# Minibinder variants against a clostridial anti-sigma F factor antagonist

The target is the anti-sigma F factor antagonist from Clostridia, a regulator of sporulation.

Target sequence: MSFIFNSKNRTLLVKITGELDLVTAKEFRERLDKAIDEMFTKNLFLDLTRVSFIDSSGLGVILGRYRKIQEKRGIMIIYGMNTNIKRILELSGILSIIPAFNSENEAWTYLERKSLKEA

The binder is a 70-residue minibinder, starting from: PTRKELVQAAIREYVDYLRENSGFSPEELAVRAITLLEMAQAYEKEKGVGALSDESFEQTKEFIKRISKQ

Here is the predicted structure of the unmutated complex.
């Protein structure tokens, strides 16, 4: 499992490769929390394009980061789900809570639209 | 903590958060959590590592049923 982090306009973009499960959840949580704190992150984008599986441990990390971002009054967005990952996240009920899109561009458009409404 | 204990802790966090934030009924929470556990168990058995024992798996399904009613 590997991660690529980018930060832009207080938005942390995280591209994840591999599985989000009991074995990987601790590292995932720790690295996300460290990056969010160090970069003064307000918004979080999770790129799931290269994620192959997610279990309840991975879902827990996603939800915990959602709560952390919500406490900062930021926005968390997921994108790039394949059919299997979309089914997992639909069955979990997470997609009723966290906005999800097909691409990074759609995520930025959503974020920009939300910012204009607050203005 | 044992693998079973770690799995159950993760499931509790997931179930509790969704109960508070989704509007799902206790029955819906249990069905979703059990389905996700079954998919994970099948996936881990296929990989040959990480699966719960049959006893721990059944105990975890009972755990889900209990906490979903809370």
């Amino acid at each position: 499992m590997s991660f690529i982090f980018n930060s832009k306009n207080r938005t942390l973009l995280v591209k994840i490769t591999g599985e989000l499960d009991l074995v990987t959840a601790k590292e995932f949580r720790e690295r996300l929390d460290k990056a969010i704190d160090e970069m003064f992150t307000k918004n979080l984008f999770l790129d799931l394009t290269r994620v192959s599986f997610i279990d309840s441990s991975g879902l827990g990390v996603i939800l915990g980061r959602y709560r952390k971002i919500q406490e900062k009054r930021g926005i968390m967005i997921i994108y790039g789900m394949n059919t299997n990952i979309k089914r997992i996240l639909e069955l979990s009920g997470i997609l009723s809570i966290i906005p999800a899109f097909n691409s990074e561009n759609e995520a930025w458009t959503y974020l920009e639209r939300k910012s204009l409404k607050e203005a | 903590p044992t693998r079973k204990e770690l799995v159950q802790a993760a499931i509790r966090e997931y179930v509790d958060y969704l109960r508070e934030n989704s509007g799902f009924s206790p029955e819906e929470l249990a069905v979703r959590a059990i389905t996700l556990l079954e998919m994970a168990q099948a996936y881990e058995k296929e990989k040959g590592v990480g699966a719960l024992s049959d006893e721990s798996f059944e105990q975890t399904k009972e755990f889900i049923k209990r906490i979903s009613k809370q």

The target's site has a largely nonpolar helical surface that includes Leu59, Leu63, Tyr66, Ile88, Leu91 and Ile97, along with small residues such as Ser56, Gly60 and Ser92. Loops contribute Phe53 and the acidic Glu19, Asp21 and Asp55. All structures and binding effects here are computed, so however plausible, they remain unmeasured predictions.

## Step 1: Ile11Arg

Introduced into the binder, Ile11Arg gives a predicted affinity far below that of the starting design. Ile11, in helix 1, only grazes target Ser56, yet with arginine there the binder cannot be placed reliably. So slight a contact does not explain the loss, though a long, charged side chain may be hard to accommodate here.

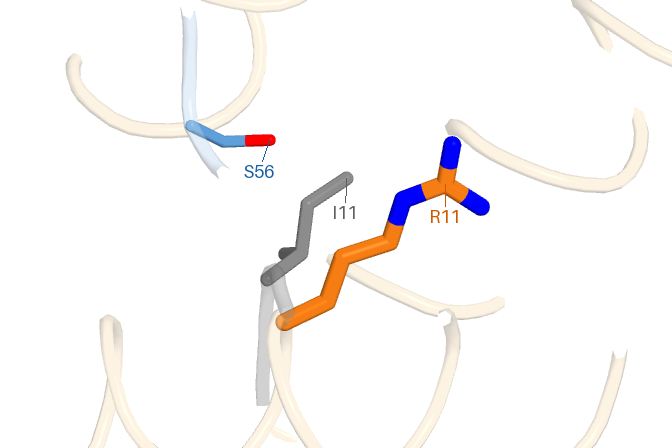
Ile11Arg overlaid on the earlier pose near target Ser56, with the old side chain gray, the new one orange and the target's residues blue. Only one of the repeated predictions is pictured each time, with dashes for its possible hydrogen bonds; the text follows the consensus of the predictions, so the two can differ.

## Step 2: Arg32Tyr

As long as Arg32Tyr is included, the binder is expected to fall far short of the starting design. From helix 2, Arg32 hydrogen-bonds to the backbone of target Glu90 and Leu91 and rests against Leu91. The variant has no dependable bound structure. Arginine can donate hydrogen bonds to neighboring carbonyls simultaneously, which tyrosine probably cannot reproduce.

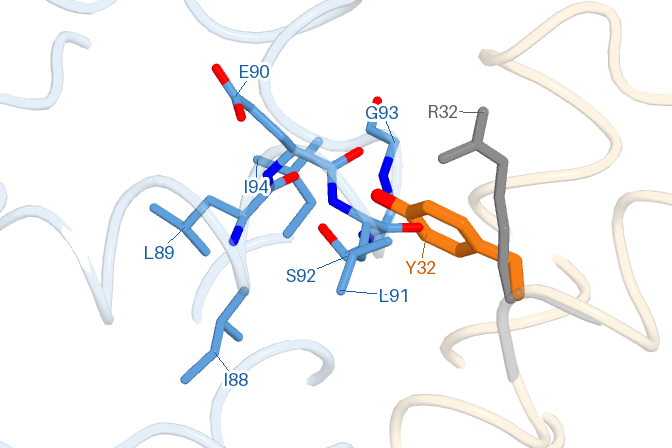
Arg32Tyr overlaid on the earlier pose, beside target residues Ile88 through Ile94.

## Step 3: Tyr17Trp

Per the model, Tyr17Trp probably leaves affinity about where it was. Tyr17, in helix 1, lies against target Leu63, Tyr66 and Arg67. Tryptophan keeps Leu63 and trades the others for Ile97. Elsewhere, binder Phe24 loses target Gly93, and binder Arg32 loses its hydrogen bond to Glu90. The changes may cancel out, and tyrosine stays.

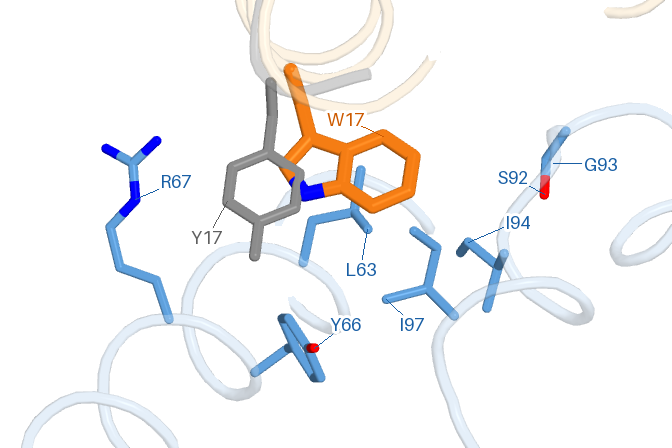
Tyr17Trp among target residues including Leu63, Tyr66, Arg67 and Ile97.

## Step 4: Arg32Leu

Arg32Leu is predicted to impair binding severely. Leucine could mimic the nonpolar stem of arginine against target Leu91, but its side chain offers no hydrogen bonds to the Glu90 and Leu91 backbone. That may be why no convincing complex emerges.

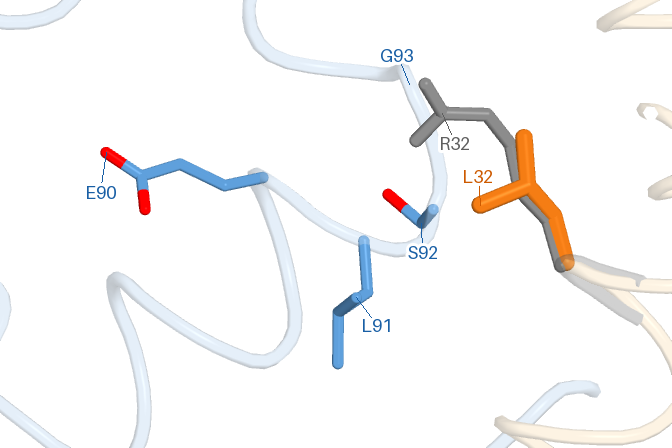
Arg32Leu superimposed on the earlier pose, with target Glu90, Leu91, Ser92 and Gly93.

## Step 5: Leu36Tyr

For Leu36Tyr, the computed call is much weaker binding than the starting design. Leu36, in helix 2, sits among target Leu59, Ile88 and Ser92. With tyrosine, the binding mode becomes uncertain, plausibly because a long, rigid ring with a polar tip does not fit this space.

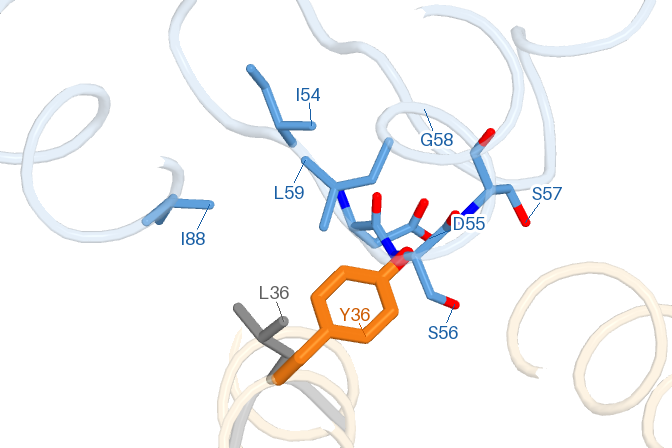
Leu36Tyr overlaid on the earlier pose, near target Asp55, Ser56, Leu59 and Ile88.

## Step 6: Leu36Phe

Placed in the binder, Leu36Phe sharply reduces modelled affinity. Again, no reliable arrangement replaces leucine's contacts with target Leu59, Ile88 and Ser92. Since phenylalanine lacks tyrosine's hydroxyl, the ring's bulk and shape are the likelier problem. The starting design remains the best so far.

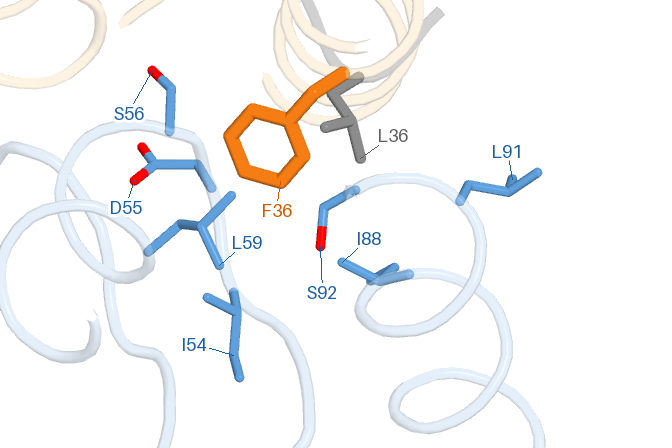
Leu36Phe with target residues including Ser56, Leu59, Ile88 and Ser92.

## Step 7: Tyr43Arg

With Tyr43Arg included, the binder is predicted to outbind the starting design by a wide margin. Tyr43, in helix 2, hydrogen-bonds to target Glu19 and touches both Glu19 and Phe53. Arginine keeps the Phe53 contact and forms salt bridges with Glu19 and Asp21, so its positive charge appears to suit this acidic loop better than a neutral hydroxyl does.

Elsewhere, binder Tyr14 gains target Ser56 and binder Asn21 reaches Tyr66 and Ile97, while binder Ala40 loses Phe53. The mutation is carried forward.

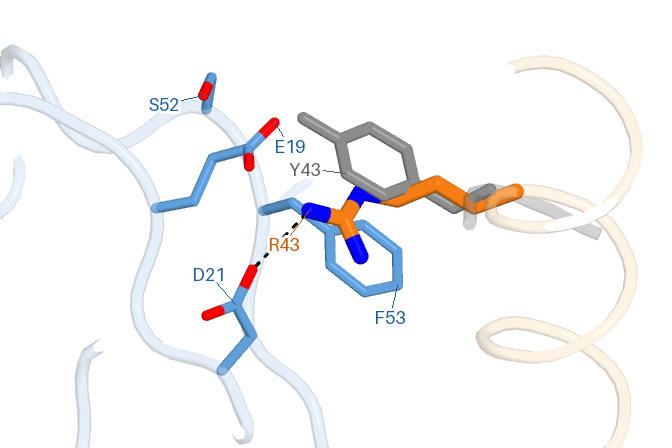
Tyr43Arg with target Glu19, Asp21, Ser52 and Phe53.

## Step 8: Leu36Ile

Per the model, Leu36Ile probably boosts affinity over the Arg43 design. In that design, Leu36 touches target Leu59 and Ser92. Isoleucine keeps both and adds Asp55 and Ser56. Binder Leu18, Arg32 and Ala40 also pick up target Gly93, Ser92 and Phe53, respectively.

Isoleucine is the same size as leucine but branches nearer the backbone, which may improve the fit without the bulk of an aromatic ring. It joins Arg43 in the best design so far.

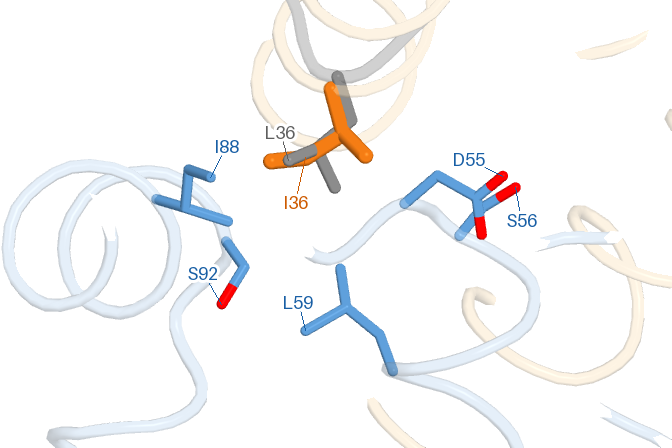
Leu36Ile with target Asp55, Ser56, Leu59, Ile88 and Ser92.

## Step 9: Arg32Thr

Arg32Thr is expected to weaken binding greatly. Arg32 now lies against target Ser92 and Gly93 while still hydrogen-bonding to the Glu90 and Leu91 backbone. The threonine variant cannot be positioned with confidence. Although polar, threonine is probably too short to reach those carbonyls.

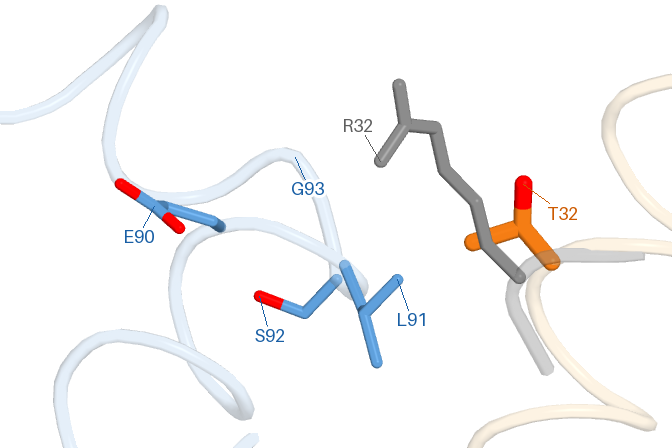
Arg32Thr beside target Glu90, Leu91, Ser92 and Gly93.

## Step 10: Glu20Gln

For Glu20Gln, the predicted binding is essentially unchanged from the best design so far. Glu20, in helix 1, makes only marginal contact with target Arg67, whereas glutamine hydrogen-bonds to it. The new bond may simply offset the lost charge attraction. Glutamate stays.

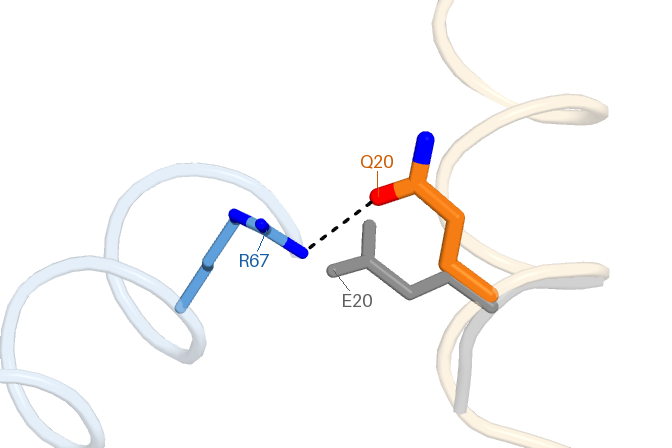
Glu20Gln next to target Arg67.

## Step 11: Glu13Phe

Introduced into helix 1, Glu13Phe gives a much lower computed affinity. Glu13 forms a salt bridge with target Arg29, which phenylalanine gives up to lie against Gly60, Leu63 and Gly64. Binder Tyr17 loses target Gly64, and binder Asn21 loses Tyr66 and Ile97. The added nonpolar contact apparently cannot repay the missing charge pair and the disturbed packing along the helix.

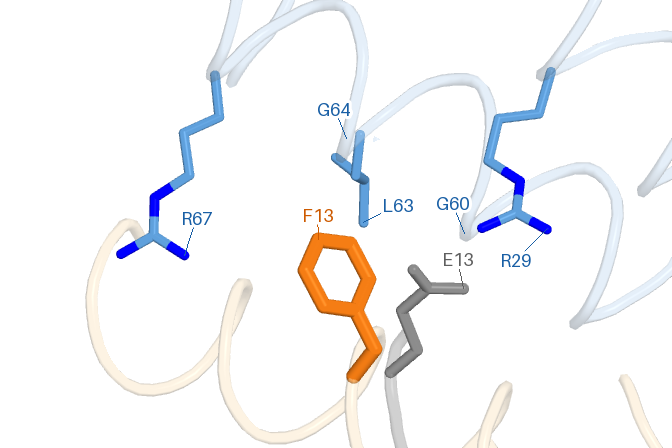
Glu13Phe with target Arg29, Gly60, Leu63, Gly64 and Arg67.

## Step 12: Tyr14Asn

As long as it carries Tyr14Asn, the binder is expected to underperform the best design so far. Tyr14, in helix 1, spans target Ser56, Leu59, Leu63 and Ser92 and hydrogen-bonds to the Ser92 backbone. Asparagine retains the packing against Leu63 and bonds to the Ser56 backbone instead.

Binder Tyr17 shifts from target Gly64 to Tyr66 and Ile97, and binder Arg32 regains Leu91, but binder Ala10 loses Ser57 and the Glu13 salt bridge breaks. Asparagine seems too small to replace the ring.

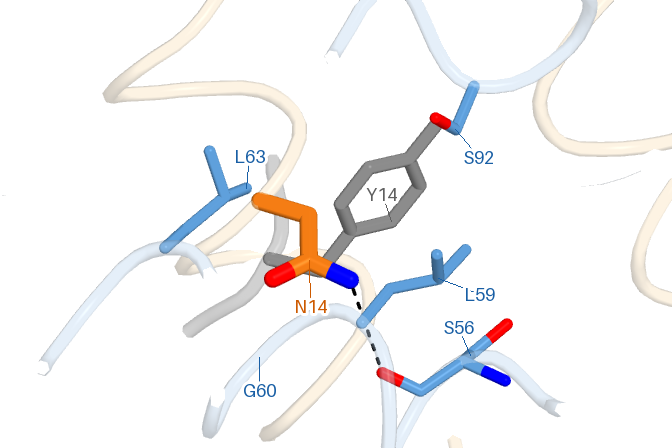
Tyr14Asn with target Ser56, Leu59, Gly60, Leu63 and Ser92.

## Step 13: Phe24Gln

According to the model, Phe24Gln probably has little effect on affinity. Phe24, in a binder loop, rests on target Gly93, while glutamine just brushes Gly93 and Ser96. This suggests that the ring's contact contributes little. The mutation is not kept.

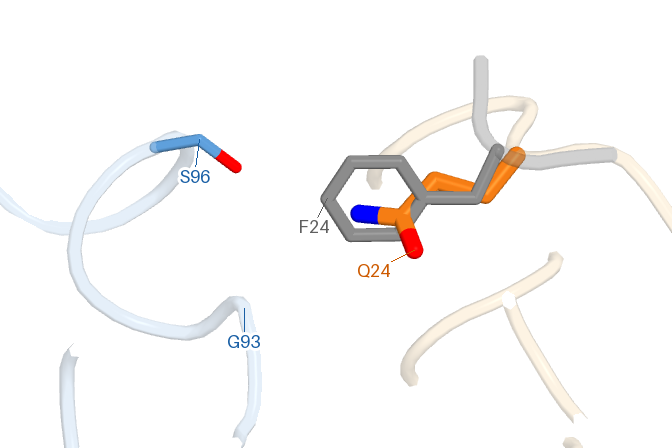
Phe24Gln near target Gly93 and Ser96.

## Step 14: Thr35Trp

Thr35Trp is predicted to impair binding. Thr35, in helix 2, touches target Leu91, and tryptophan extends this to Ile88. Target Phe53 meanwhile exchanges binder Ala40 for Met39. The contacts do not clearly explain the loss, although the large ring may nudge helix 2 out of position.

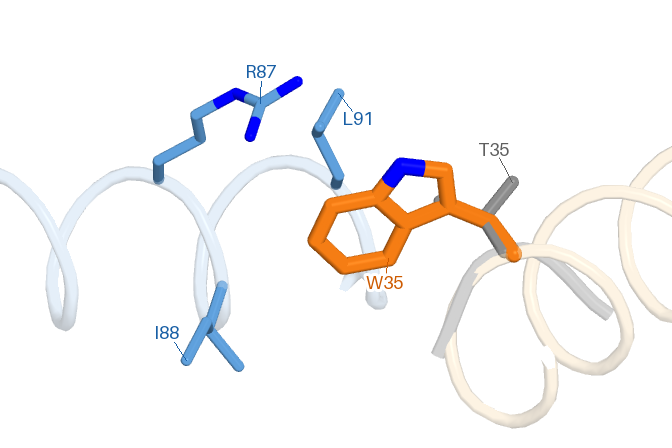
Thr35Trp with target Arg87, Ile88 and Leu91.

## Step 15: Tyr14Gln

The computed call on Tyr14Gln is binding far weaker than that of the best design so far. Glutamine still touches target Leu59 and Leu63 but loses Ser56 and Ser92, including the backbone hydrogen bond. Binder Glu13 switches from target Arg29 to Arg67, and binder Tyr17 from Gly64 to Tyr66. Binder Ile11 gains Ser56 as binder Ala10 loses Ser57. Helix 1 appears to settle differently without Tyr14.

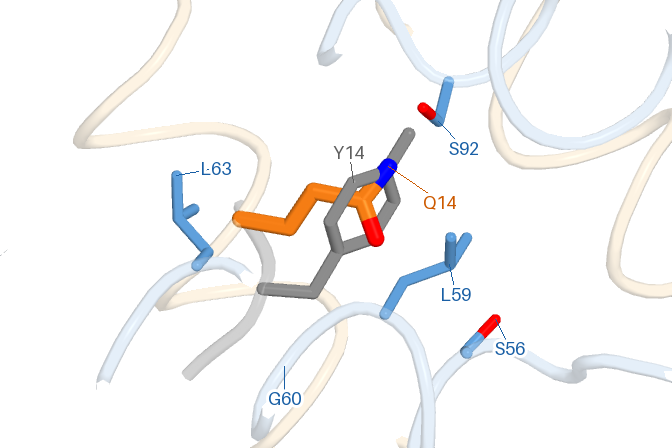
Tyr14Gln among target Ser56, Leu59, Gly60, Leu63 and Ser92.

## Step 16: Tyr14Ile

Built into the binder, Tyr14Ile leaves predicted affinity heavily compromised. Isoleucine preserves packing against target Ser56, Leu59 and Leu63 but does not reach Ser92. Binder Asn21 loses target Tyr66 and Ile97, binder Tyr17 trades Gly64 for Tyr66, and binder Arg32 and Ile36 gain Leu91.

Asparagine, glutamine and isoleucine all lack the ring and the Ser92 hydrogen bond, so the roles of these two features cannot be separated. Asparagine's substitute backbone bond may explain its milder penalty.

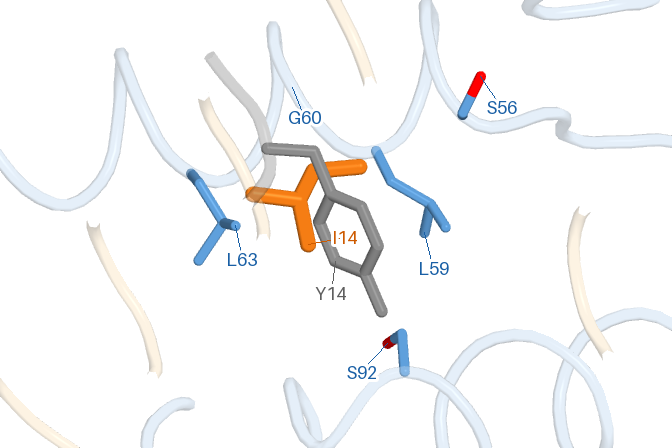
Tyr14Ile beside target Ser56, Leu59, Gly60, Leu63 and Ser92.

## Step 17: Arg32Val

With Arg32Val in place, the binder is expected to trail far behind the best design so far. Valine's side chain cannot replace the hydrogen bonds to target Glu90 and Leu91, and no trustworthy complex results. Tyrosine, leucine and threonine fare the same way, which suggests that this position needs arginine's combination of reach, charge and hydrogen-bond donors.

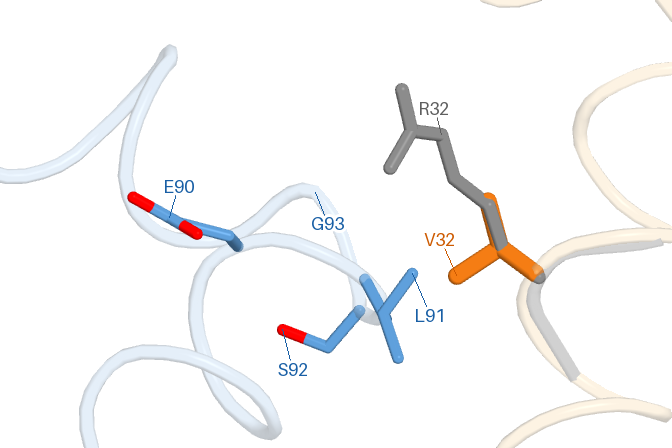
Arg32Val overlaid on the earlier pose, with target Glu90, Leu91, Ser92 and Gly93.

## Step 18: Asn21Leu

Per the model, Asn21Leu probably raises affinity for the target. Asn21, in helix 1, holds a polar amide against target Tyr66 and Ile97. Leucine keeps both contacts and adds Leu63. Binder Leu18 also gains Leu63, while binder Arg3 loses target Leu22. A hydrocarbon side chain likely suits this nonpolar patch because it is easier to bury than an amide. The mutation is kept.

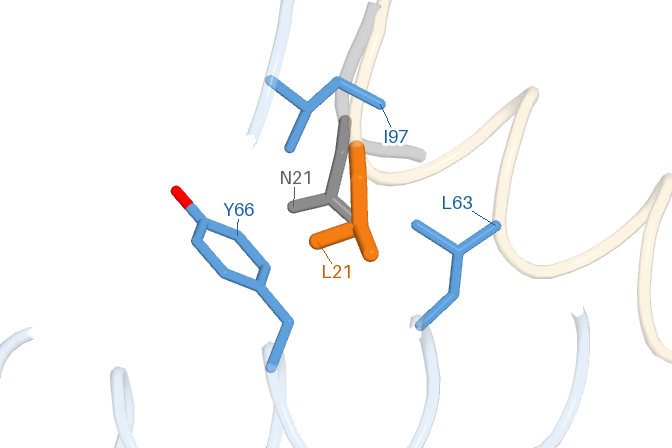
Asn21Leu with target Leu63, Tyr66 and Ile97.

## The final design

The best design overall combines Asn21Leu, Leu36Ile and Tyr43Arg. It has a confidently modelled interface and ranks far above the start in predicted binding.

Final sequence: PTRKELVQAAIREYVDYLRELSGFSPEELAVRAITILEMAQAREKEKGVGALSDESFEQTKEFIKRISKQ

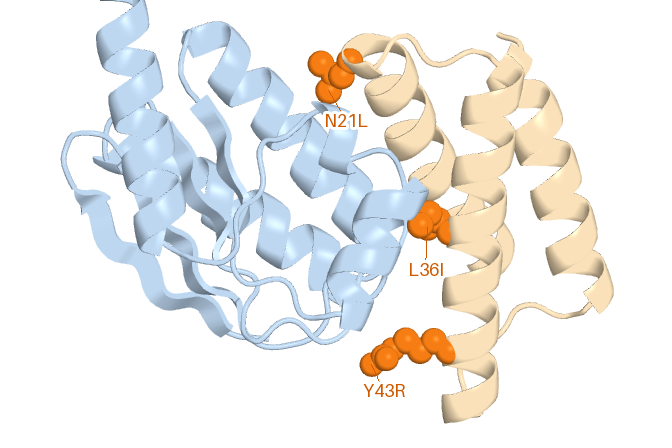
The whole final complex, with the target pale blue, the binder pale orange and the side chains changed by Asn21Leu, Leu36Ile and Tyr43Arg as orange spheres.

## What this target wants from a binder

The predictions favor side chains that both pack against the target and hydrogen-bond to its backbone from Glu90 to Ser92: tyrosine at binder position 14 and arginine at 32. They also favor medium-sized aliphatic residues, with isoleucine at 36 against target Leu59 and leucine at 21 against Leu63, Tyr66 and Ile97. Complementary charges complete the modelled interface, with binder Arg43 facing the target's acidic Glu19 loop and binder Glu13 paired with target Arg29.

The same predictions argue against replacing Tyr14 or Arg32, against arginine at binder position 11, and against the aromatic rings tried at 13, 35 and 36. Positions 17, 20 and 24 each tolerate the one substitution tried, without benefit. Overall, predicted binding improves when a side chain matches the local shape, polarity and charge, while extra bulk can hurt even when it touches more of the target.